# A minibinder for a Ruegeria CENP-V/GFA domain-containing protein

The surface this binder covers is built mostly from strands and the loops around them, with nonpolar patches lying beside serines and other polar groups. It belongs to a CENP-V/GFA domain-containing protein from Ruegeria. The 64-residue minibinder lays its first helix across this surface, while its second helix and C-terminal loop add further contacts.

Target sequence: MRGHCLCGTIRYEVTPPVLSCVTCHCDSCRRQCAAPMTTYFGVRDGQWRWTGDEPKTFASSPGVTRSFCSDCGTPISFRSQSMSDVLHLYVATLDDPNQLEPTLHVAHEEKLHWLKLGDGLPTCTGPDYTKVQPLP

Starting binder sequence: MSIAELQIRLLALKHELIIAETSKDANDPKTRRYMAILSKMIRETSRELVRRDPENIWSYDHLV

A model of the two together, with the target as the first chain:
Amino acid sequence: MRGHCLCGTIRYEVTPPVLSCVTCHCDSCRRQCAAPMTTYFGVRDGQWRWTGDEPKTFASSPGVTRSFCSDCGTPISFRSQSMSDVLHLYVATLDDPNQLEPTLHVAHEEKLHWLKLGDGLPTCTGPDYTKVQPLP
Amino acid sequence: MSIAELQIRLLALKHELIIAETSKDANDPKTRRYMAILSKMIRETSRELVRRDPENIWSYDHLV
Repeated sequence: MRGHCLCGTIRYEVTPPVLSCVTCHCDSCRRQCAAPMTTYFGVRDGQWRWTGDEPKTFASSPGVTRSFCSDCGTPISFRSQSMSDVLHLYVATLDDPNQLEPTLHVAHEEKLHWLKLGDGLPTCTGPDYTKVQPLP
Repeated sequence: MSIAELQIRLLALKHELIIAETSKDANDPKTRRYMAILSKMIRETSRELVRRDPENIWSYDHLV
């Protein structure tokens, strides 16, 4: 699986299988991607490599780094200290973004009210852990 | 809960922990307490999956 930024300066290659694919509604993801939601997938170190230039990184919060193309601004990835051997890449940057389908909505309580989705996927709701519900 | 329901719960809990870490409030004592609760629930859910389905331990360790 391959991906690139808008201008093509950042390029990457991923060896399947991916660990996960989820749609996130949280404020941080919406701001980084300038979008009403974003879908990302996880891969372990050793499953991915940069095949073009490496993206620029910044520390967005304690223990979290995010990356983007310094030439065109495309958001590329993030990494958290709690999953320190996992890189999360944005599905929208894949050469074929239809190769992956999300299986779960996370931070669903932060979803923009005008965004209507009918995919039937399970949801979980942020900081109140009692709201994490299994499928019937 | 079924094994499939526990797997969805485990994935959800892991990503809620990631979301809490990405928050502007990640250092706030309330948020850190929430992250500790999530970590405990992750351990409990993982232990139950291992108990119910010991032949697929690898699948649960890779569910992120």

All structures and binding outcomes here come from computation, not measurement. Each candidate makes one replacement in the binder and is compared with the reference, meaning the best design so far.

## The far end of the first helix

Q: Does T22M weaken predicted binding?

A: No, it strengthens it greatly, and this candidate becomes the reference. Threonine rests against target V64 and hydrogen-bonds through its backbone to target S28. Methionine keeps both contacts and also reaches target C29, R66 and F78. Its long, flexible, nonpolar side chain probably fills space that threonine leaves open.

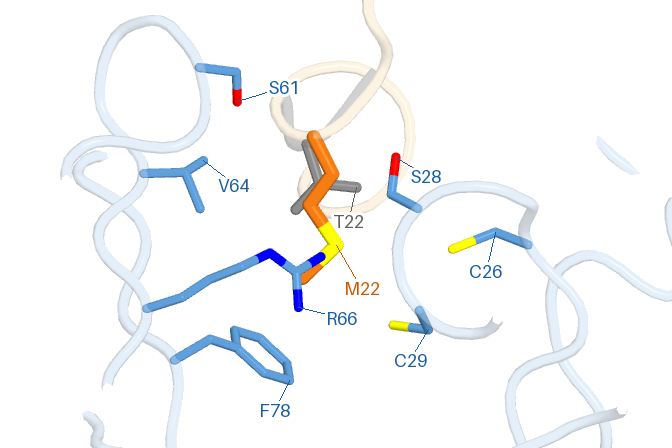
T22M, with the old side chain in gray, the new one in orange, and target residues including C29, V64 and F78 in blue. Throughout, dashed lines are the polar contacts of just the one model drawn; some don't hold up in repeat predictions, and the text doesn't count them.

Q: If E21N were adopted, would it be worth keeping?

A: No, predicted binding declines sharply. Glutamate hydrogen-bonds to target S80 and S82, and its backbone to target S61. Asparagine is shorter and neutral, so it may fail to bridge S80 and S82, but the candidate has no reliable modelled placement in which to check this.

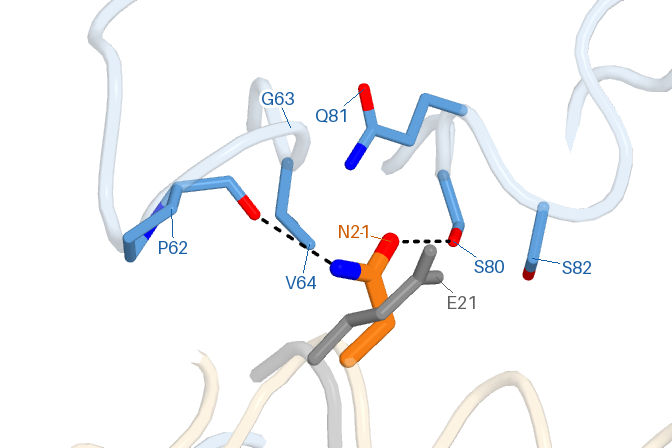
E21N beside target S80, Q81 and S82.

Q: Which direction does predicted binding move with M22Q?

A: Steeply downward. Glutamine keeps the contacts with target S28 and V64 and forms a hydrogen bond to target R66. However, packing against target C29 and F78 disappears, and binder I18 parts from target S80. A polar tip seems a poor exchange for nonpolar packing, even at similar length.

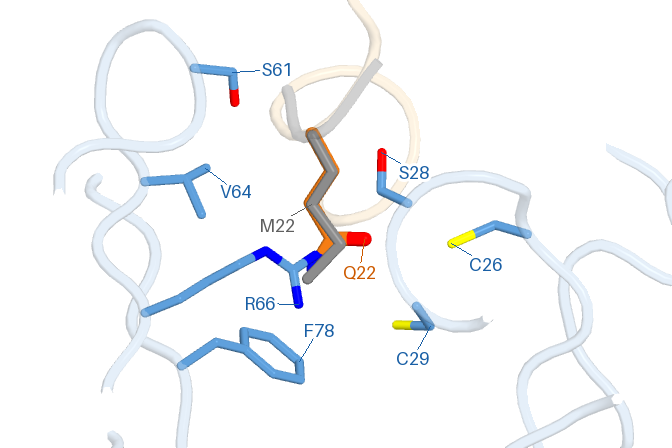
M22Q among target C29, V64, R66 and F78.

Q: Is M22N expected to weaken binding?

A: Yes, severely. The candidate cannot be placed on the target with confidence, so its contacts are unknown. Asparagine is shorter and more polar than methionine, and probably cannot cover target C29 and F78.

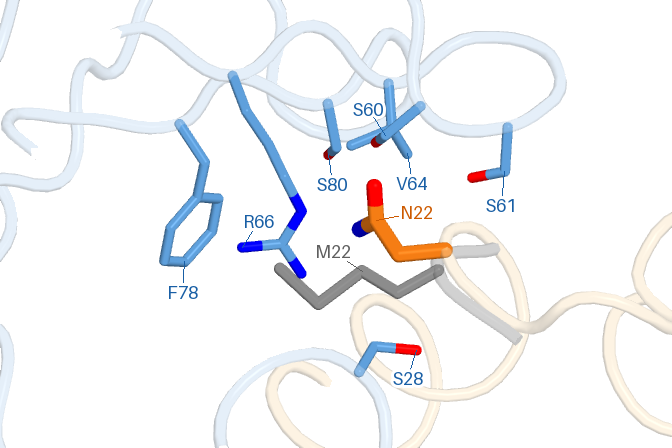
M22N, laid onto the earlier design's pose, near target S28, V64, R66 and F78.

## The first helix along its length

Q: Would R9Q be worth keeping for binding?

A: Not especially; predicted binding barely changes, and the reference stands. Arginine only grazes target Y129 and T130, whereas glutamine settles against target V132. Neither arrangement appears to contribute much.

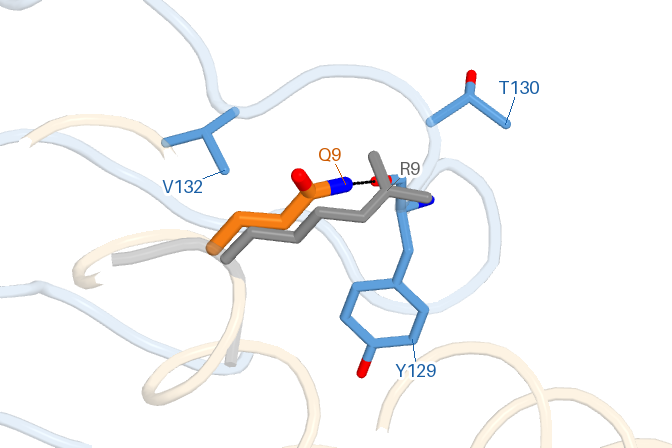
R9Q near target Y129, T130 and V132.

Q: Which way does modelled binding go with I8K?

A: Downward. Isoleucine lies against target L135, while lysine finds no lasting partner. Binder L11, H15 and M22 also lose contact with target V22, H88 and R66, respectively. A charge in these nonpolar surroundings may disturb how the helix sits.

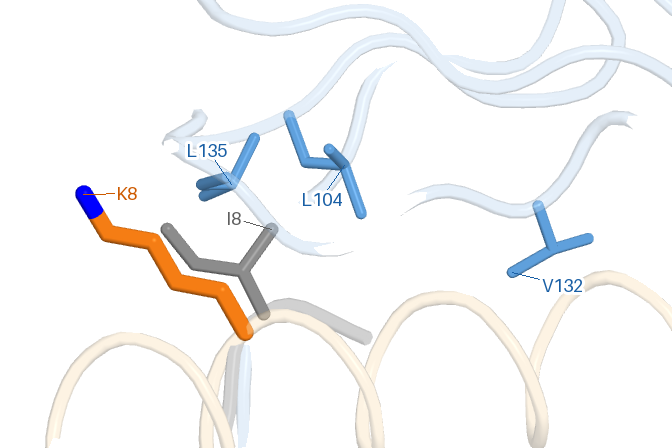
I8K with target L104, V132 and L135.

Q: Does L13F weaken predicted binding?

A: No, it looks unaffected, and leucine stays. Both side chains lean on target Y129, and the larger aromatic ring picks up no further partner.

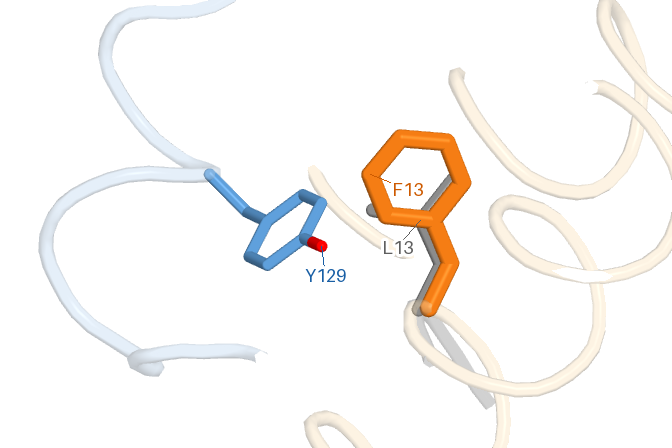
L13F next to target Y129.

Q: If M22F were adopted, would it be worth keeping?

A: No, predicted binding falls a long way, and no dependable bound arrangement emerges. Phenylalanine is nonpolar like methionine, so that property alone is not enough. Its rigid ring may not fit between target C29, V64 and F78.

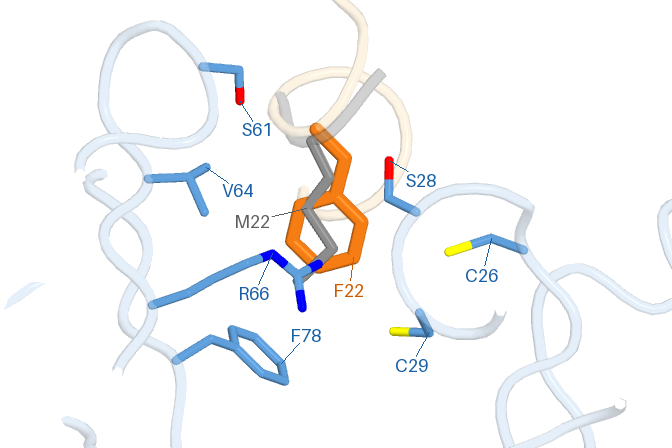
M22F among target C29, V64, R66 and F78.

Q: Where does L11Y take predicted binding?

A: Far downward. Tyrosine meets the same target residues as leucine: S20, V22 and L104. Elsewhere, binder H15, I18 and M22 lose contact with target H88, S80 and R66, respectively, while binder L63 gains target M83. The bulkier ring may shift the helix, although these contacts do not fully explain so large a drop.

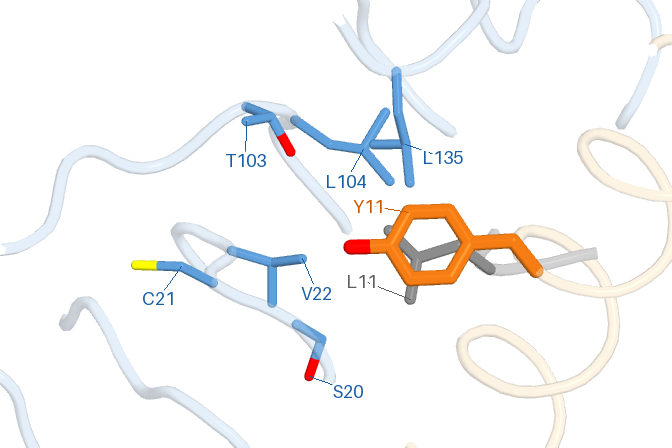
L11Y beside target S20, V22 and L104.

## Both helices beside the target's C-terminal loop

Q: Is E16T expected to weaken binding?

A: No, modelled binding looks much the same, and glutamate stays. Glutamate hydrogen-bonds to the backbone of target A107 and touches target G126, but sits near the like charge of target E109. Threonine merely brushes G126, and binder M41 loses contact with target Y129. Relief from repulsion may offset the lost contacts.

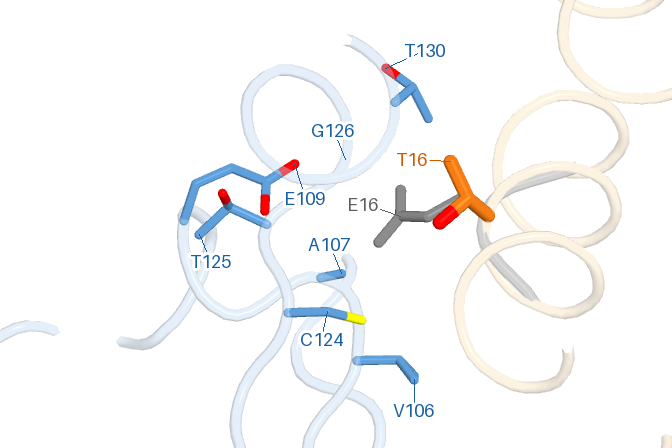
E16T near target A107, E109 and G126.

Q: Would L38V be worth keeping?

A: Not especially; predicted binding hardly moves, so it is not carried forward. Leucine reaches from the second helix to target Y129, while the shorter valine makes no consistent contact. Binder M22 also parts from target R66, suggesting that neither contact is essential.

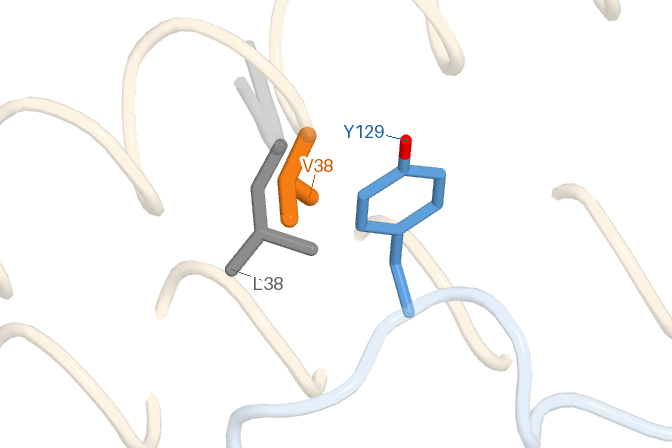
L38V with target Y129.

## The first helix around target F78 and C26

Q: Which direction does predicted binding move with M22W?

A: Sharply downward. No trustworthy placement is found for this candidate. Tryptophan's double ring is probably too large for the space methionine occupies beside target V64 and F78.

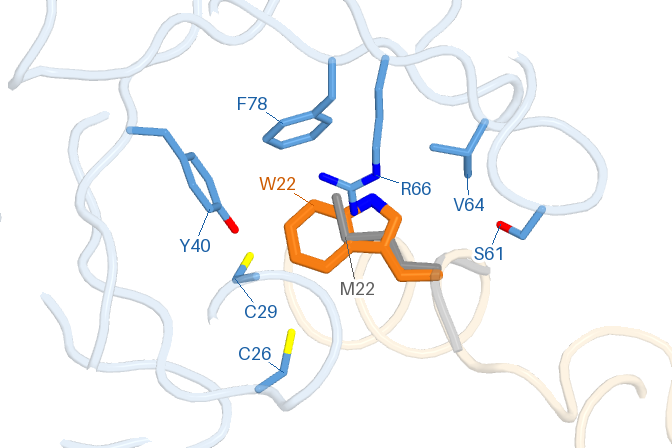
M22W among target C29, Y40, V64 and F78.

Q: Does M22H weaken modelled binding?

A: Yes, greatly. Histidine still touches target V64 and F78, and adds hydrogen bonds to target R66 and, through its backbone, S61. Binder E21 also gains packing against target S82, but the contact with target C29 is lost. Extra hydrogen bonds apparently cannot make up for a rigid, polar ring in a site that suits a pliable, nonpolar chain.

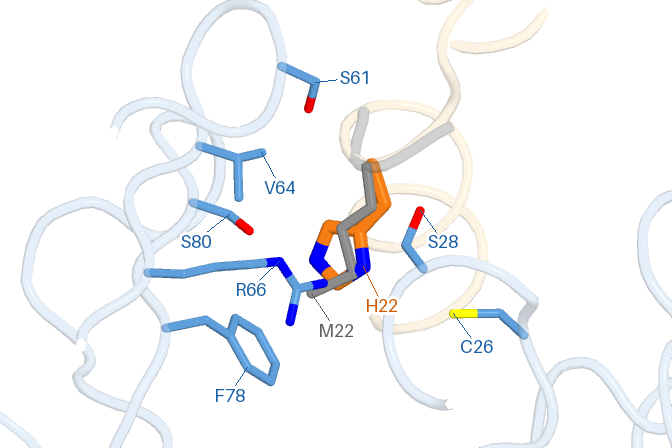
M22H beside target S28, S61, R66 and F78.

Q: If I18W were adopted, would it be worth keeping?

A: No, predicted binding drops steeply. Isoleucine nestles against target F78, S80 and M83. Tryptophan probably overcrowds this spot, though the candidate's bound position is too uncertain to show it.

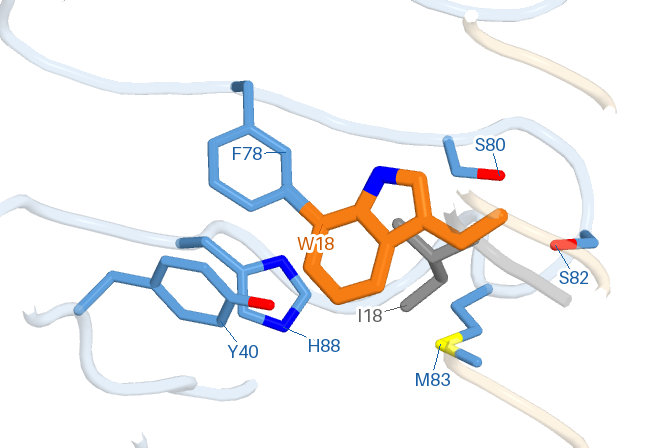
I18W near target F78, S80 and M83.

Q: Which way does predicted binding go with I19V?

A: Upward, and this candidate becomes the reference, with M22 retained. Valine keeps target C26 and A107 but gives up target C24 and V106. Binder I18 leaves target S80, and binder V64 loses target S20 and M83. Meanwhile, binder W58 gains packing against target P17 and L19 and a backbone hydrogen bond to target R44. The local contacts do not explain the gain; the smaller side chain may let the binder settle so that its C-terminal loop fits better.

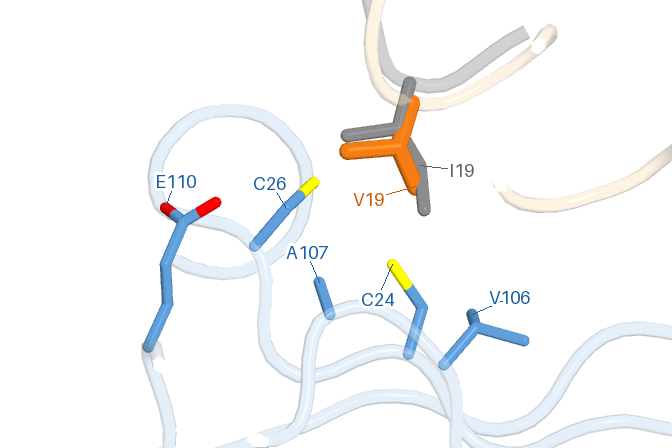
I19V among target C24, C26, V106 and A107.

## The binder's C-terminal loop

Q: Does S59L weaken predicted binding?

A: No, it strengthens it, and L59 joins M22 and V19 in the reference. Serine only skims target L19 and R44, whereas leucine packs against L19. Binder E16 also gains contact with target T125. The likely benefit is covering more of the nonpolar patch that binder W58 already touches.

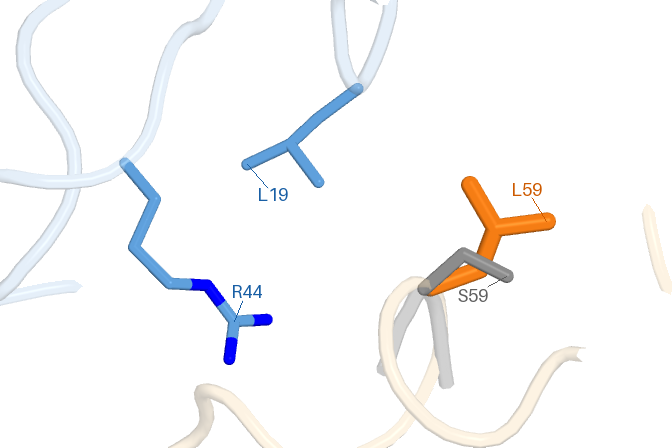
S59L beside target L19 and R44.

## The helices near target L135 and L104

Q: Would I8V be worth keeping?

A: Not especially; predicted binding is about level, and isoleucine stays. Valine gives up the packing against target L135 and only grazes target P122 and V132. This suggests that lysine's earlier cost came from its charge or length more than from losing L135.

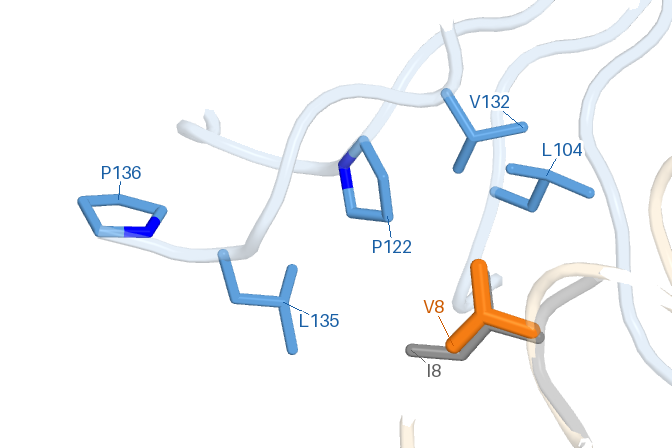
I8V near target P122, V132 and L135.

Q: Which direction does modelled binding move with R33L?

A: Nowhere; it stays flat, and the reference is unchanged. Neither arginine nor leucine keeps a steady hold on the target from this second-helix position, which is probably why removing the charge matters little.

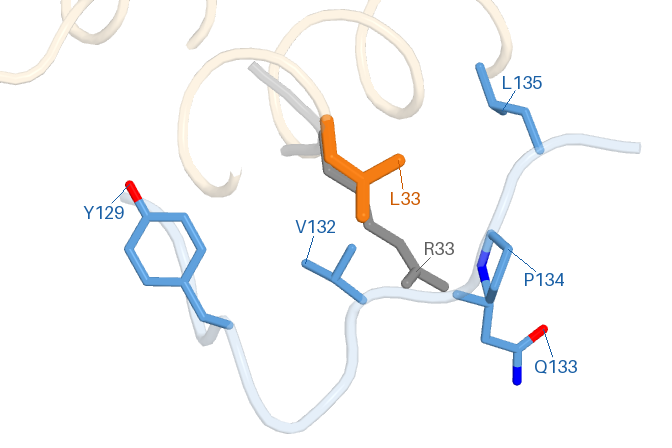
R33L with target Y129, V132 and Q133.

Q: Is L11F expected to weaken binding?

A: Yes, it is. Leucine fits against target S20, V22 and L104, while phenylalanine makes only glancing contact with target L19 and L104. Binder H15 gains a hydrogen bond to target S20, and binder E16 loses target T125. Together with the tyrosine result, this suggests that aromatic rings fit the site poorly.

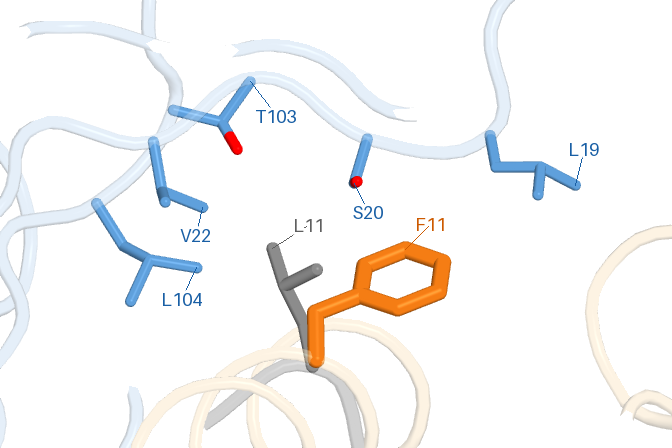
L11F beside target L19, S20, V22 and L104.

## The whole interface

The best design of the series carries T22M, I19V and S59L, and is predicted to bind far better than the start.

Final binder sequence: MSIAELQIRLLALKHELIVAEMSKDANDPKTRRYMAILSKMIRETSRELVRRDPENIWLYDHLV

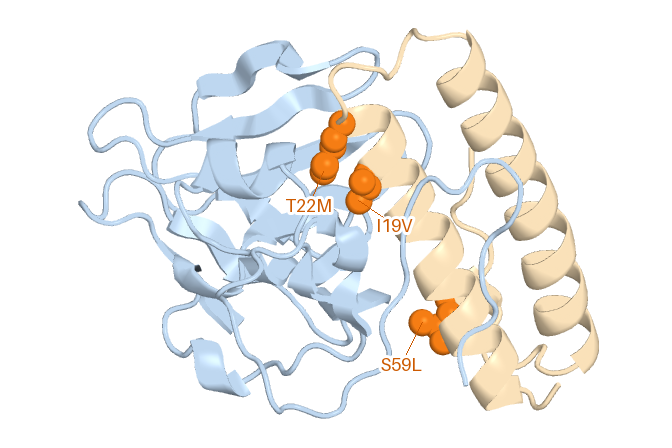
The final complex, with the target in pale blue, the binder in pale orange, and the side chains changed by T22M, I19V and S59L as orange spheres.

The predictions favor an interface carried by the first helix, with nonpolar side chains of closely matched size. Binder position 22 does best with methionine, which lies against target C29 and V64 in the final model; every polar or aromatic alternative tried fares far worse. Position 19 prefers valine to isoleucine, position 18 isoleucine to tryptophan, and position 11 leucine to an aromatic ring. Position 8 accepts isoleucine or valine.

Among polar contacts, the predictions favor glutamate at binder position 21, bonded to target S80 and S82. Binder H15 bonds to target Y40, and binder D61 and H62 engage target R44, though none of these three is varied. In the C-terminal loop, leucine is favored at position 59, joining binder W58 on target L19.

The replacements tried at binder positions 9, 13, 16, 33 and 38 make little predicted difference. The models argue against aromatic rings at 11, 18 and 22, polar side chains at 22, asparagine at 21 and lysine at 8.